# Mutating a nanobody against a translation elongation factor-like protein

The target was a translation elongation factor-like protein from Candidatus Peregrinibacteria.

Target sequence: MMQRLIGKVVHYYDRIGVAIIDLKEPLHVGDMVMLKKGDRIMPQRIDSIEIEHASVPAAKAGDIVGVKVDNEVHEGTVVLPG

Starting nanobody, numbered sequentially along the chain: QVQLVETGGGSVQAGDSLTLSCAASERISSFQYLGWYRQVPGKEREPVAALYKSESSPNYADSVEGRFTISRDNAKNTMYLRMSSLKPEDTAVYYCAALKVDPSDSWYLYWGQGTQVTVSS

This is the structural model for those sequences.
Amino acid sequence: MMQRLIGKVVHYYDRIGVAIIDLKEPLHVGDMVMLKKGDRIMPQRIDSIEIEHASVPAAKAGDIVGVKVDNEVHEGTVVLPG
Amino acid sequence: QVQLVETGGGSVQAGDSLTLSCAASERISSFQYLGWYRQVPGKEREPVAALYKSESSPNYADSVEGRFTISRDNAKNTMYLRMSSLKPEDTAVYYCAALKVDPSDSWYLYWGQGTQVTVSS
């Protein structure tokens, strides 16, 4: 069953816990999402969104954003609706 | 800094094919993300196709899947968008973009200046 793709993780900075995500759909601070790679599915609340190191309350399809995540993610992790 | 230059735009008829090129000033294999976007005047720029460094399978917008193919040629330092079965609604300025990441916790998205594609009925 195909799920709607919100975005894909393209890089992860483990020192600061930030995932760099290519967005295919809008994302808002406060959203609940699922981070999935293979069989691993982790819920994640979006508490902050950065575009070019500036905090924003929302981002659009096509933006490349930084998101603080609770757990390590790998490149290729997909962001799905929560 | 990174410079991207799109070429290959032009005016064509519905049903025709066209290939866009994006030449990069740095090795194209070094970018974490490569993408094509398009913009119709008065509307937001929208993603069309994406190629990820860590994956071989591209991602496409639903409206172009099956008709457009993103690819790259590392030897020519160039990314491509092959567009077939073009429709008037594909008329837009097309932009290429590249994401550069570095270990200092910095990331930068670079854009080309755009190339016009016009598809007539």
């Amino acid at each position: 069953m195909m799920q709607r793709l919100i975005g894909k993780v393209v890089h992860y900075y483990d020192r600061i816990g930030v995932a760099i995500i290519d967005l295919k759909e809008p994302l808002h601070v406060g959203d609940m999402v699922m981070l999935k790679k293979g069989d691993r599915i982790m819920p994640q609340r979006i508490d902050s969104i950065e575009i070019e190191h500036a905090s924003v309350p929302a981002a659009k399809a096509g933006d490349i954003v930084g998101v603080k995540v609770d757990n390590e993610v790998h490149e290729g992790t997909v962001v799905l609706p929560g | 800094q990174v410079q991207l230059v799109e070429t290959g735009g032009g005016s064509v008829q519905a049903g025709d094919s066209l290939t866009l090129s994006c030449a990069a000033s740095e090795r194209i294999s070094s970018f974490q993300y490569l993408g094509w976007y398009r913009q119709v005047p008065g509307k937001e720029r929208e993603p069309v196709a994406a190629l990820y460094k860590s994956e071989s399978s591209p991602n496409y917008a639903d409206s172009v899947e099956g008709r457009f193919t993103i690819s790259r040629d590392n030897a020519k330092n160039t990314m491509y968008l092959r567009m077939s079965s073009l429709k008037p609604e594909d008329t837009a300025v097309y932009y290429c973009a590249a994401l550069k990441v570095d270990p200092s916790d910095s990331w930068y998205l670079y854009w080309g200046q755009g190339t016009q594609v016009t598809v007539s009925s």

All structures and binding outcomes here were computed predictions, not measurements.

## V101S

The modelled interface after V101S was far less stable than the starting design's. In CDR3, V101 had rested against target H11, whereas the serine variant could not be placed reliably. A small polar side chain may have been a poor substitute for that nonpolar contact.

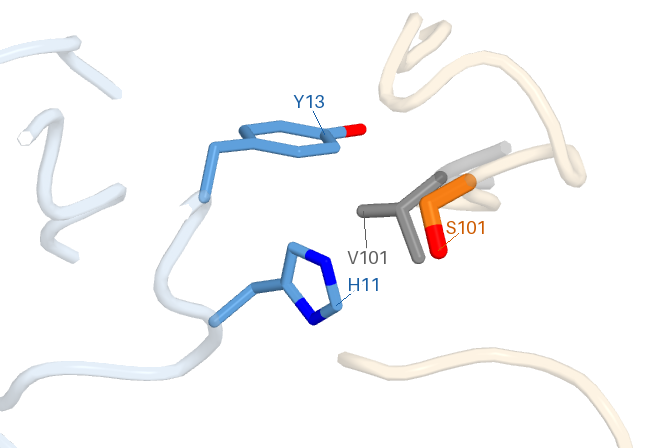
V101S is laid onto the earlier pose, with the old side chain gray, the new orange, and target H11 and Y13 blue. The close-ups each come from a single predicted structure, whose polar contacts are dashed; the text goes by what most predictions agree on, which may be fewer bonds.

## S54R and S106T

The S54R and S106T variant was predicted to bind far more weakly than the running best. S54 in CDR2 had grazed target E75 and G76, while S106 in CDR3 had made a backbone hydrogen bond to target Y13. Either larger side chain might have caused crowding, but no dependable pose emerged to show it.

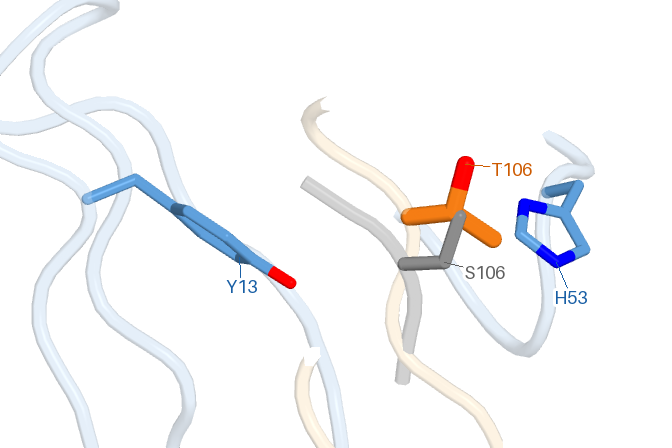
S106T is shown with target Y13 and H53.

## D102S

The nanobody carrying D102S roughly matched the running best in predicted binding and was not kept. This CDR3 position hydrogen-bonded to target Y13 through its backbone both before and after, which suggested that the carboxylate was dispensable.

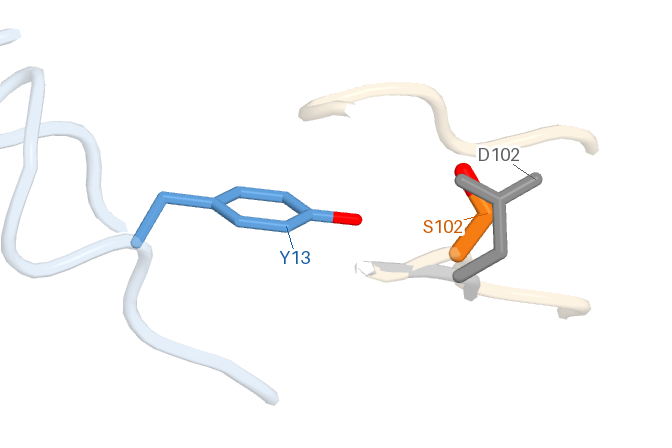
D102S appears beside target Y13.

## S54T and L109Y

With S54T and L109Y, the computed interface was much worse than that of the running best. Binder S54 had made only glancing contact, but L109 in CDR3 had packed against target I64. Tyrosine may have been too bulky there, although the pose was uncertain and neither mutation was isolated.

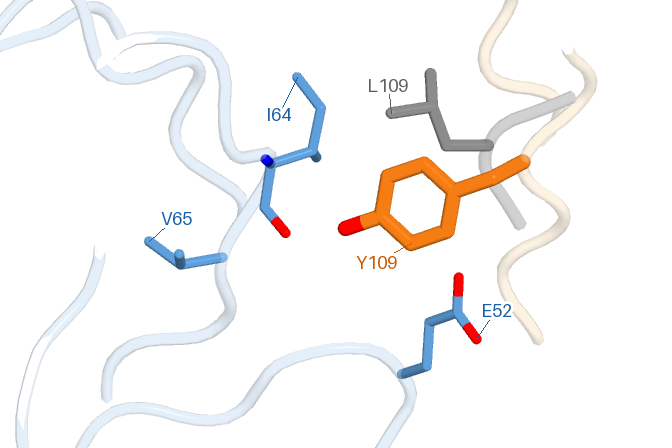
L109Y is laid onto the earlier pose near target E52, I64 and V65.

## Y33F and D105Y

Together, Y33F and D105Y were expected to strengthen the complex, and both were carried forward. In CDR1, F33 kept the packing against target D22 and I64. In CDR3, Y105 gave up aspartate's salt bridge to target R15 and lay against target Y13, R15 and I16. An aromatic ring plausibly suited their nonpolar portions, but neither mutation could be credited alone.

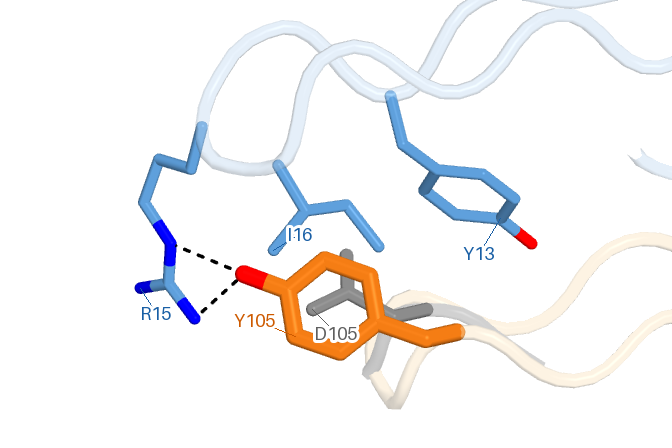
D105Y is shown with target Y13, R15 and I16.

## Y52N and P103G

After Y52N and P103G, the modelled interface was less stable. Y52 in CDR2 had covered target K8, V10 and D22, hydrogen-bonding to the last, while P103 in CDR3 had only brushed target Y13. Neither replacement held a consistent contact, and the nanobody shifted. Asparagine was perhaps too short, and glycine may have loosened its loop.

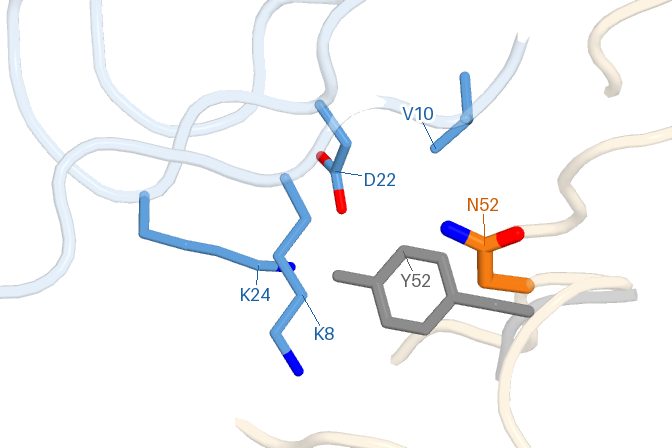
Y52N appears with target K8, V10, D22 and K24.

## E55Q

The E55Q variant was about equal to the running best in predicted binding, so E55 stayed. This CDR2 residue exchanged packing and a salt bridge with target K8 for a hydrogen bond, suggesting that a neutral polar group sufficed.

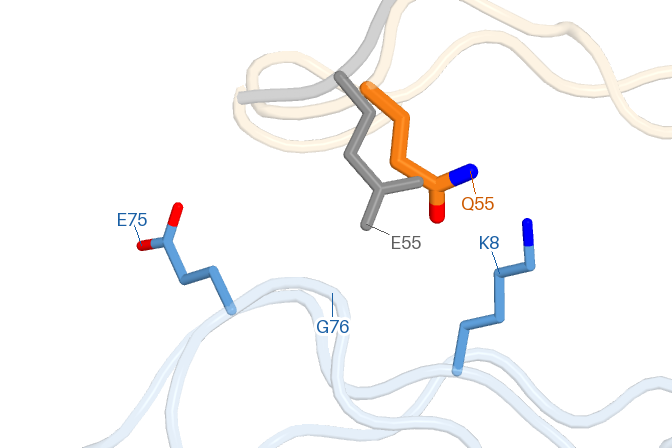
E55Q is shown with target K8, E75 and G76.

## F33W and Y105M

The nanobody carrying F33W and Y105M was predicted to underperform the running best. Binder W33 added packing against target V10 and a hydrogen bond to target D22, while binder M105 still met target Y13, R15 and I16. These contacts did not explain the decline.

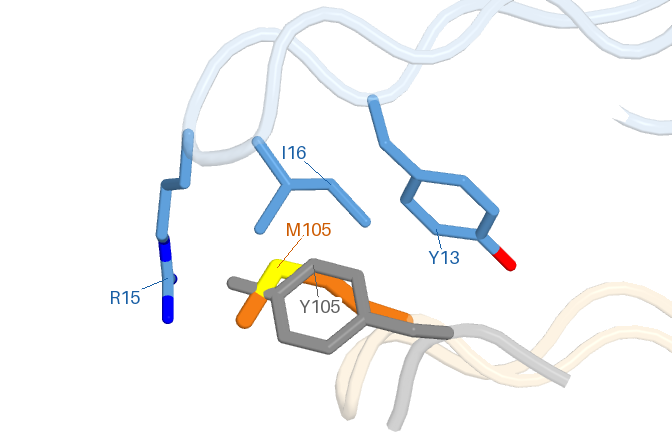
Y105M appears beside target Y13, R15 and I16.

## Y52L

The computed interface for Y52L was far worse than that of the running best. Leucine still touched target K8 and V10 but lost both packing and hydrogen bonding with target D22. Framework Y37 also lost its hydrogen bond to the target G62 backbone. Tyrosine's ring and hydroxyl seemed to suit this mixed patch, though the contacts left unclear why this variant fared worse than the one containing Y52N.

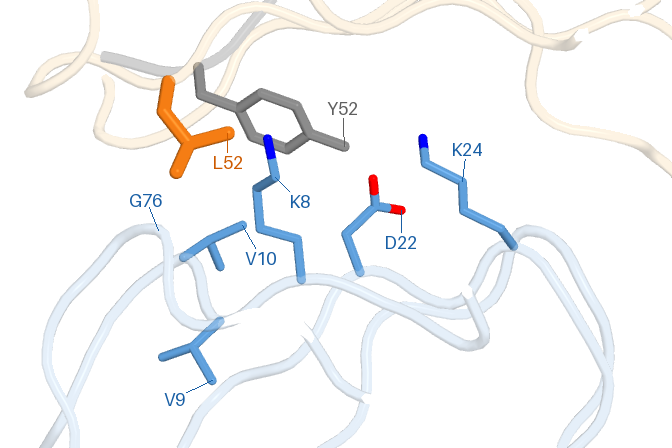
Y52L is shown with target K8, V9, V10, D22, K24 and G76.

## S106N and W107E

S106N and W107E were expected to weaken the complex greatly. Binder S106 had made its backbone bond to target Y13, and its CDR3 neighbor W107 had spanned target Y13, I20, E50, V65 and G66. The variant had no convincing pose. Glutamate was plausibly unwelcome near the target's nonpolar I20 and acidic E50, although S106N may have contributed.

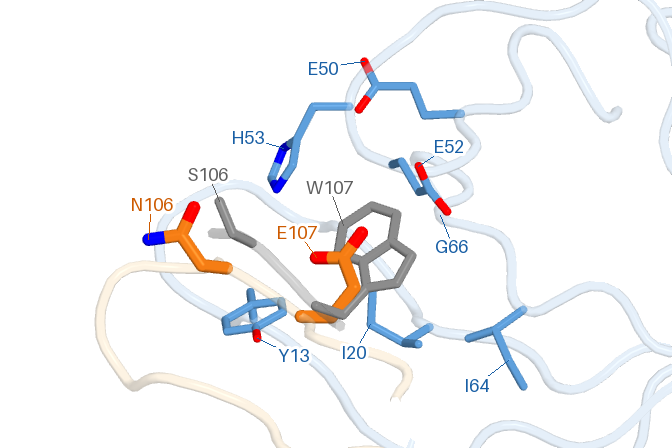
W107E and S106N appear with target Y13, I20, E50, E52, H53, I64 and G66.

## L109A

The modelled interface after L109A was much less stable. Alanine still reached target I64, but the framework contacts rearranged: binder Y37 and P47 traded contacts at target A61 and G62 for ones at target D22 and K24. Leucine's bulk may have helped seat the nanobody.

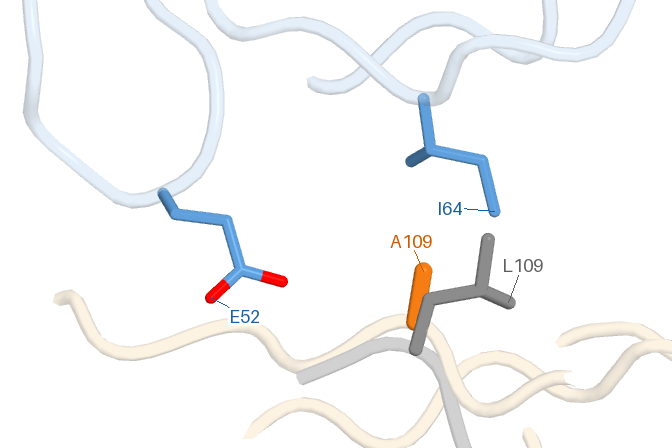
L109A is shown with target E52 and I64.

## F33Y and Y105G

The F33Y and Y105G variant was a weaker predicted binder than the running best. Binder Y33 preserved the packing against target D22 and I64. Binder G105, lacking a side chain, lost target R15 and I16 and only skimmed target Y13 and H53. That loss seemed the likelier cause, though it was not tested alone.

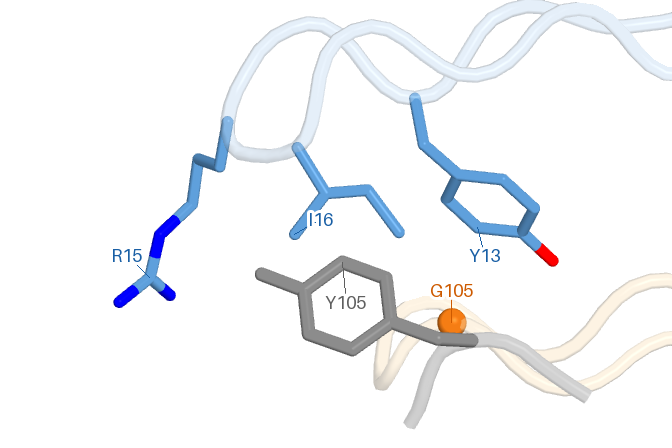
Y105G appears with target Y13, R15 and I16.

## W107I

The nanobody carrying W107I fell far short of the running best in predicted binding. Isoleucine retained target Y13 and I20 but lost target E50, V65 and G66, and binder Y37 lost its bond to target G62. The smaller, branched side chain apparently could not cover the same surface as the flat indole.

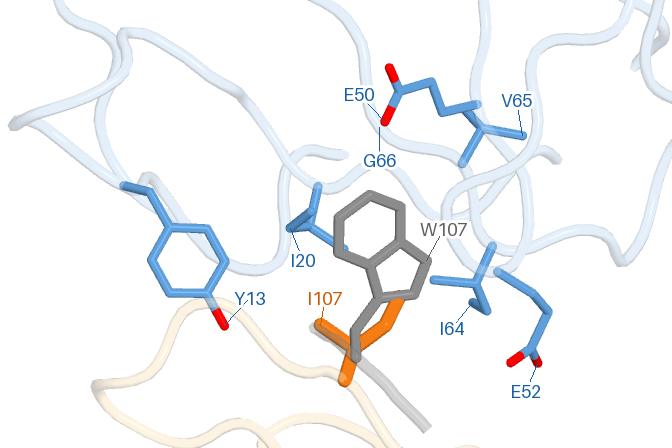
W107I is shown with target Y13, I20, E50, E52, I64, V65 and G66.

## F33R

With F33R, the computed interface was better than that of the running best, and the mutation was carried forward. Arginine kept the packing against target D22 and I64 and added a salt bridge to that aspartate. Its long stem and charged tip plausibly suited an acid beside a nonpolar residue. Target K24 also gained a backbone hydrogen bond with framework Y60 and a salt bridge with framework D62.

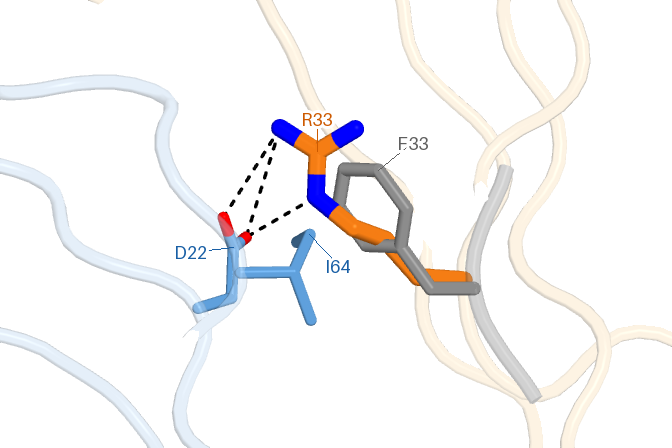
F33R appears beside target D22 and I64.

## W107Y

W107Y was expected to leave the complex about as stable as before and was not adopted. In the running best, tryptophan now also packed against target I64 and hydrogen-bonded to its backbone. Tyrosine packed only against target I20 and I64 and bonded to the target E52 backbone instead. New contacts from binder Y105 to target V18, E50 and H53 may have compensated.

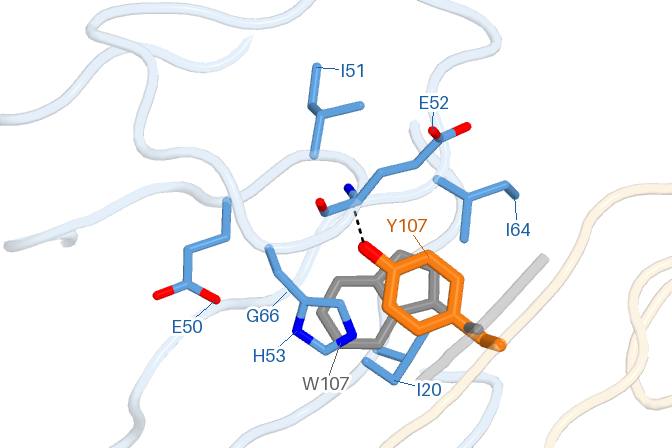
W107Y is shown with target I20, E50, I51, E52, H53, I64 and G66.

## W107L

The modelled interface after W107L was less stable. Leucine kept only target Y13 and I20 from tryptophan's broad footprint, and binder S106 lost its hydrogen bonds to target Y13 and H53. This again suggested a preference for an aromatic side chain, though the contacts did not clearly explain why leucine cost less than isoleucine.

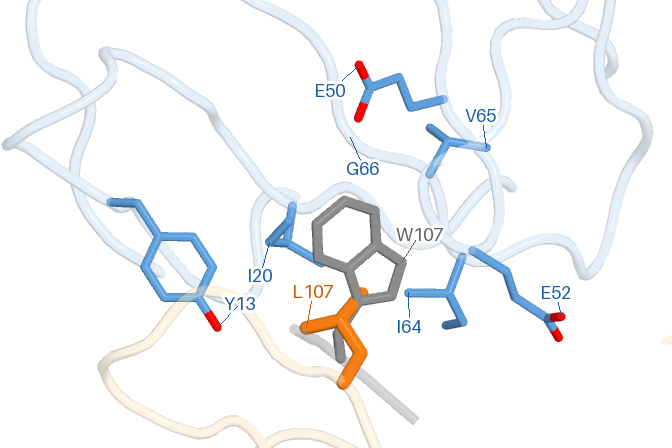
W107L appears with target Y13, I20, E50, E52, I64, V65 and G66.

## R33Y and S106G

The R33Y and S106G variant was predicted to bind more weakly than the running best. Binder Y33 kept its packing but could not form a salt bridge with target D22, and the framework links to target K24 disappeared. Binder G106 kept the backbone bond to target Y13 but lost serine's bond to target H53. Either mutation could have been responsible.

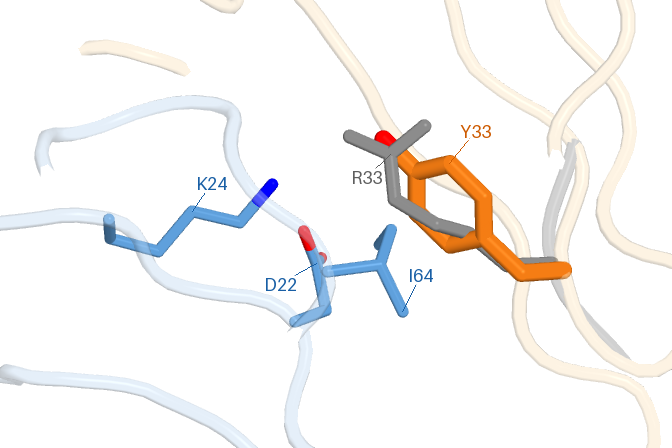
R33Y is shown with target D22, K24 and I64.

## Y33R and D105Y in the final design

The best design differed from the start by Y33R, reached through phenylalanine, and D105Y. Its predicted binding was far better than the starting nanobody's, and its interface was modelled with moderate confidence.

Final sequence: QVQLVETGGGSVQAGDSLTLSCAASERISSFQRLGWYRQVPGKEREPVAALYKSESSPNYADSVEGRFTISRDNAKNTMYLRMSSLKPEDTAVYYCAALKVDPSYSWYLYWGQGTQVTVSS

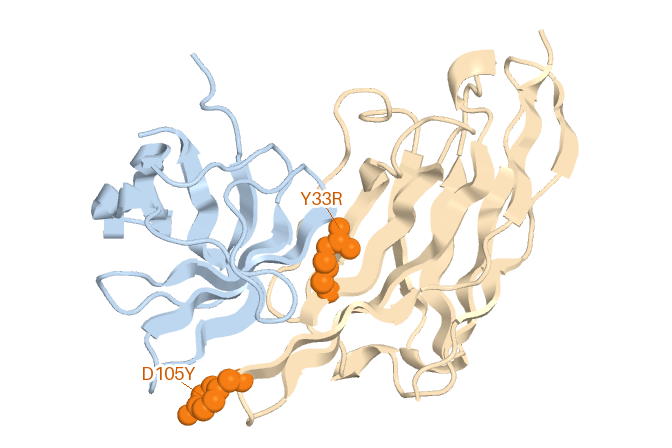
The whole final complex shows the target pale blue, the binder pale orange, and the Y33R and D105Y side chains as orange spheres.

## What the predictions favored

The predictions favored arginine at binder position 33, pairing with target D22 while packing against target I64. Aromatic side chains appeared to carry much of the remaining interface: tyrosine at binder 52 across target K8, V10 and D22, and tryptophan or tyrosine at binder 107 over target I20 and I64. Tyrosine also seemed to suit binder 105, beside target Y13, R15 and I16, though that evidence came only from paired mutations.

Binder V101 and L109, against target H11 and I64 respectively, were best left as branched nonpolar residues, whereas binder 55 and 102 tolerated neutral polar replacements. The predictions disfavored shrinking binder 101 or 109 and placing aliphatic side chains at binder 52 or 107. Every variant that altered binder S106 also lost ground, although each carried a second mutation.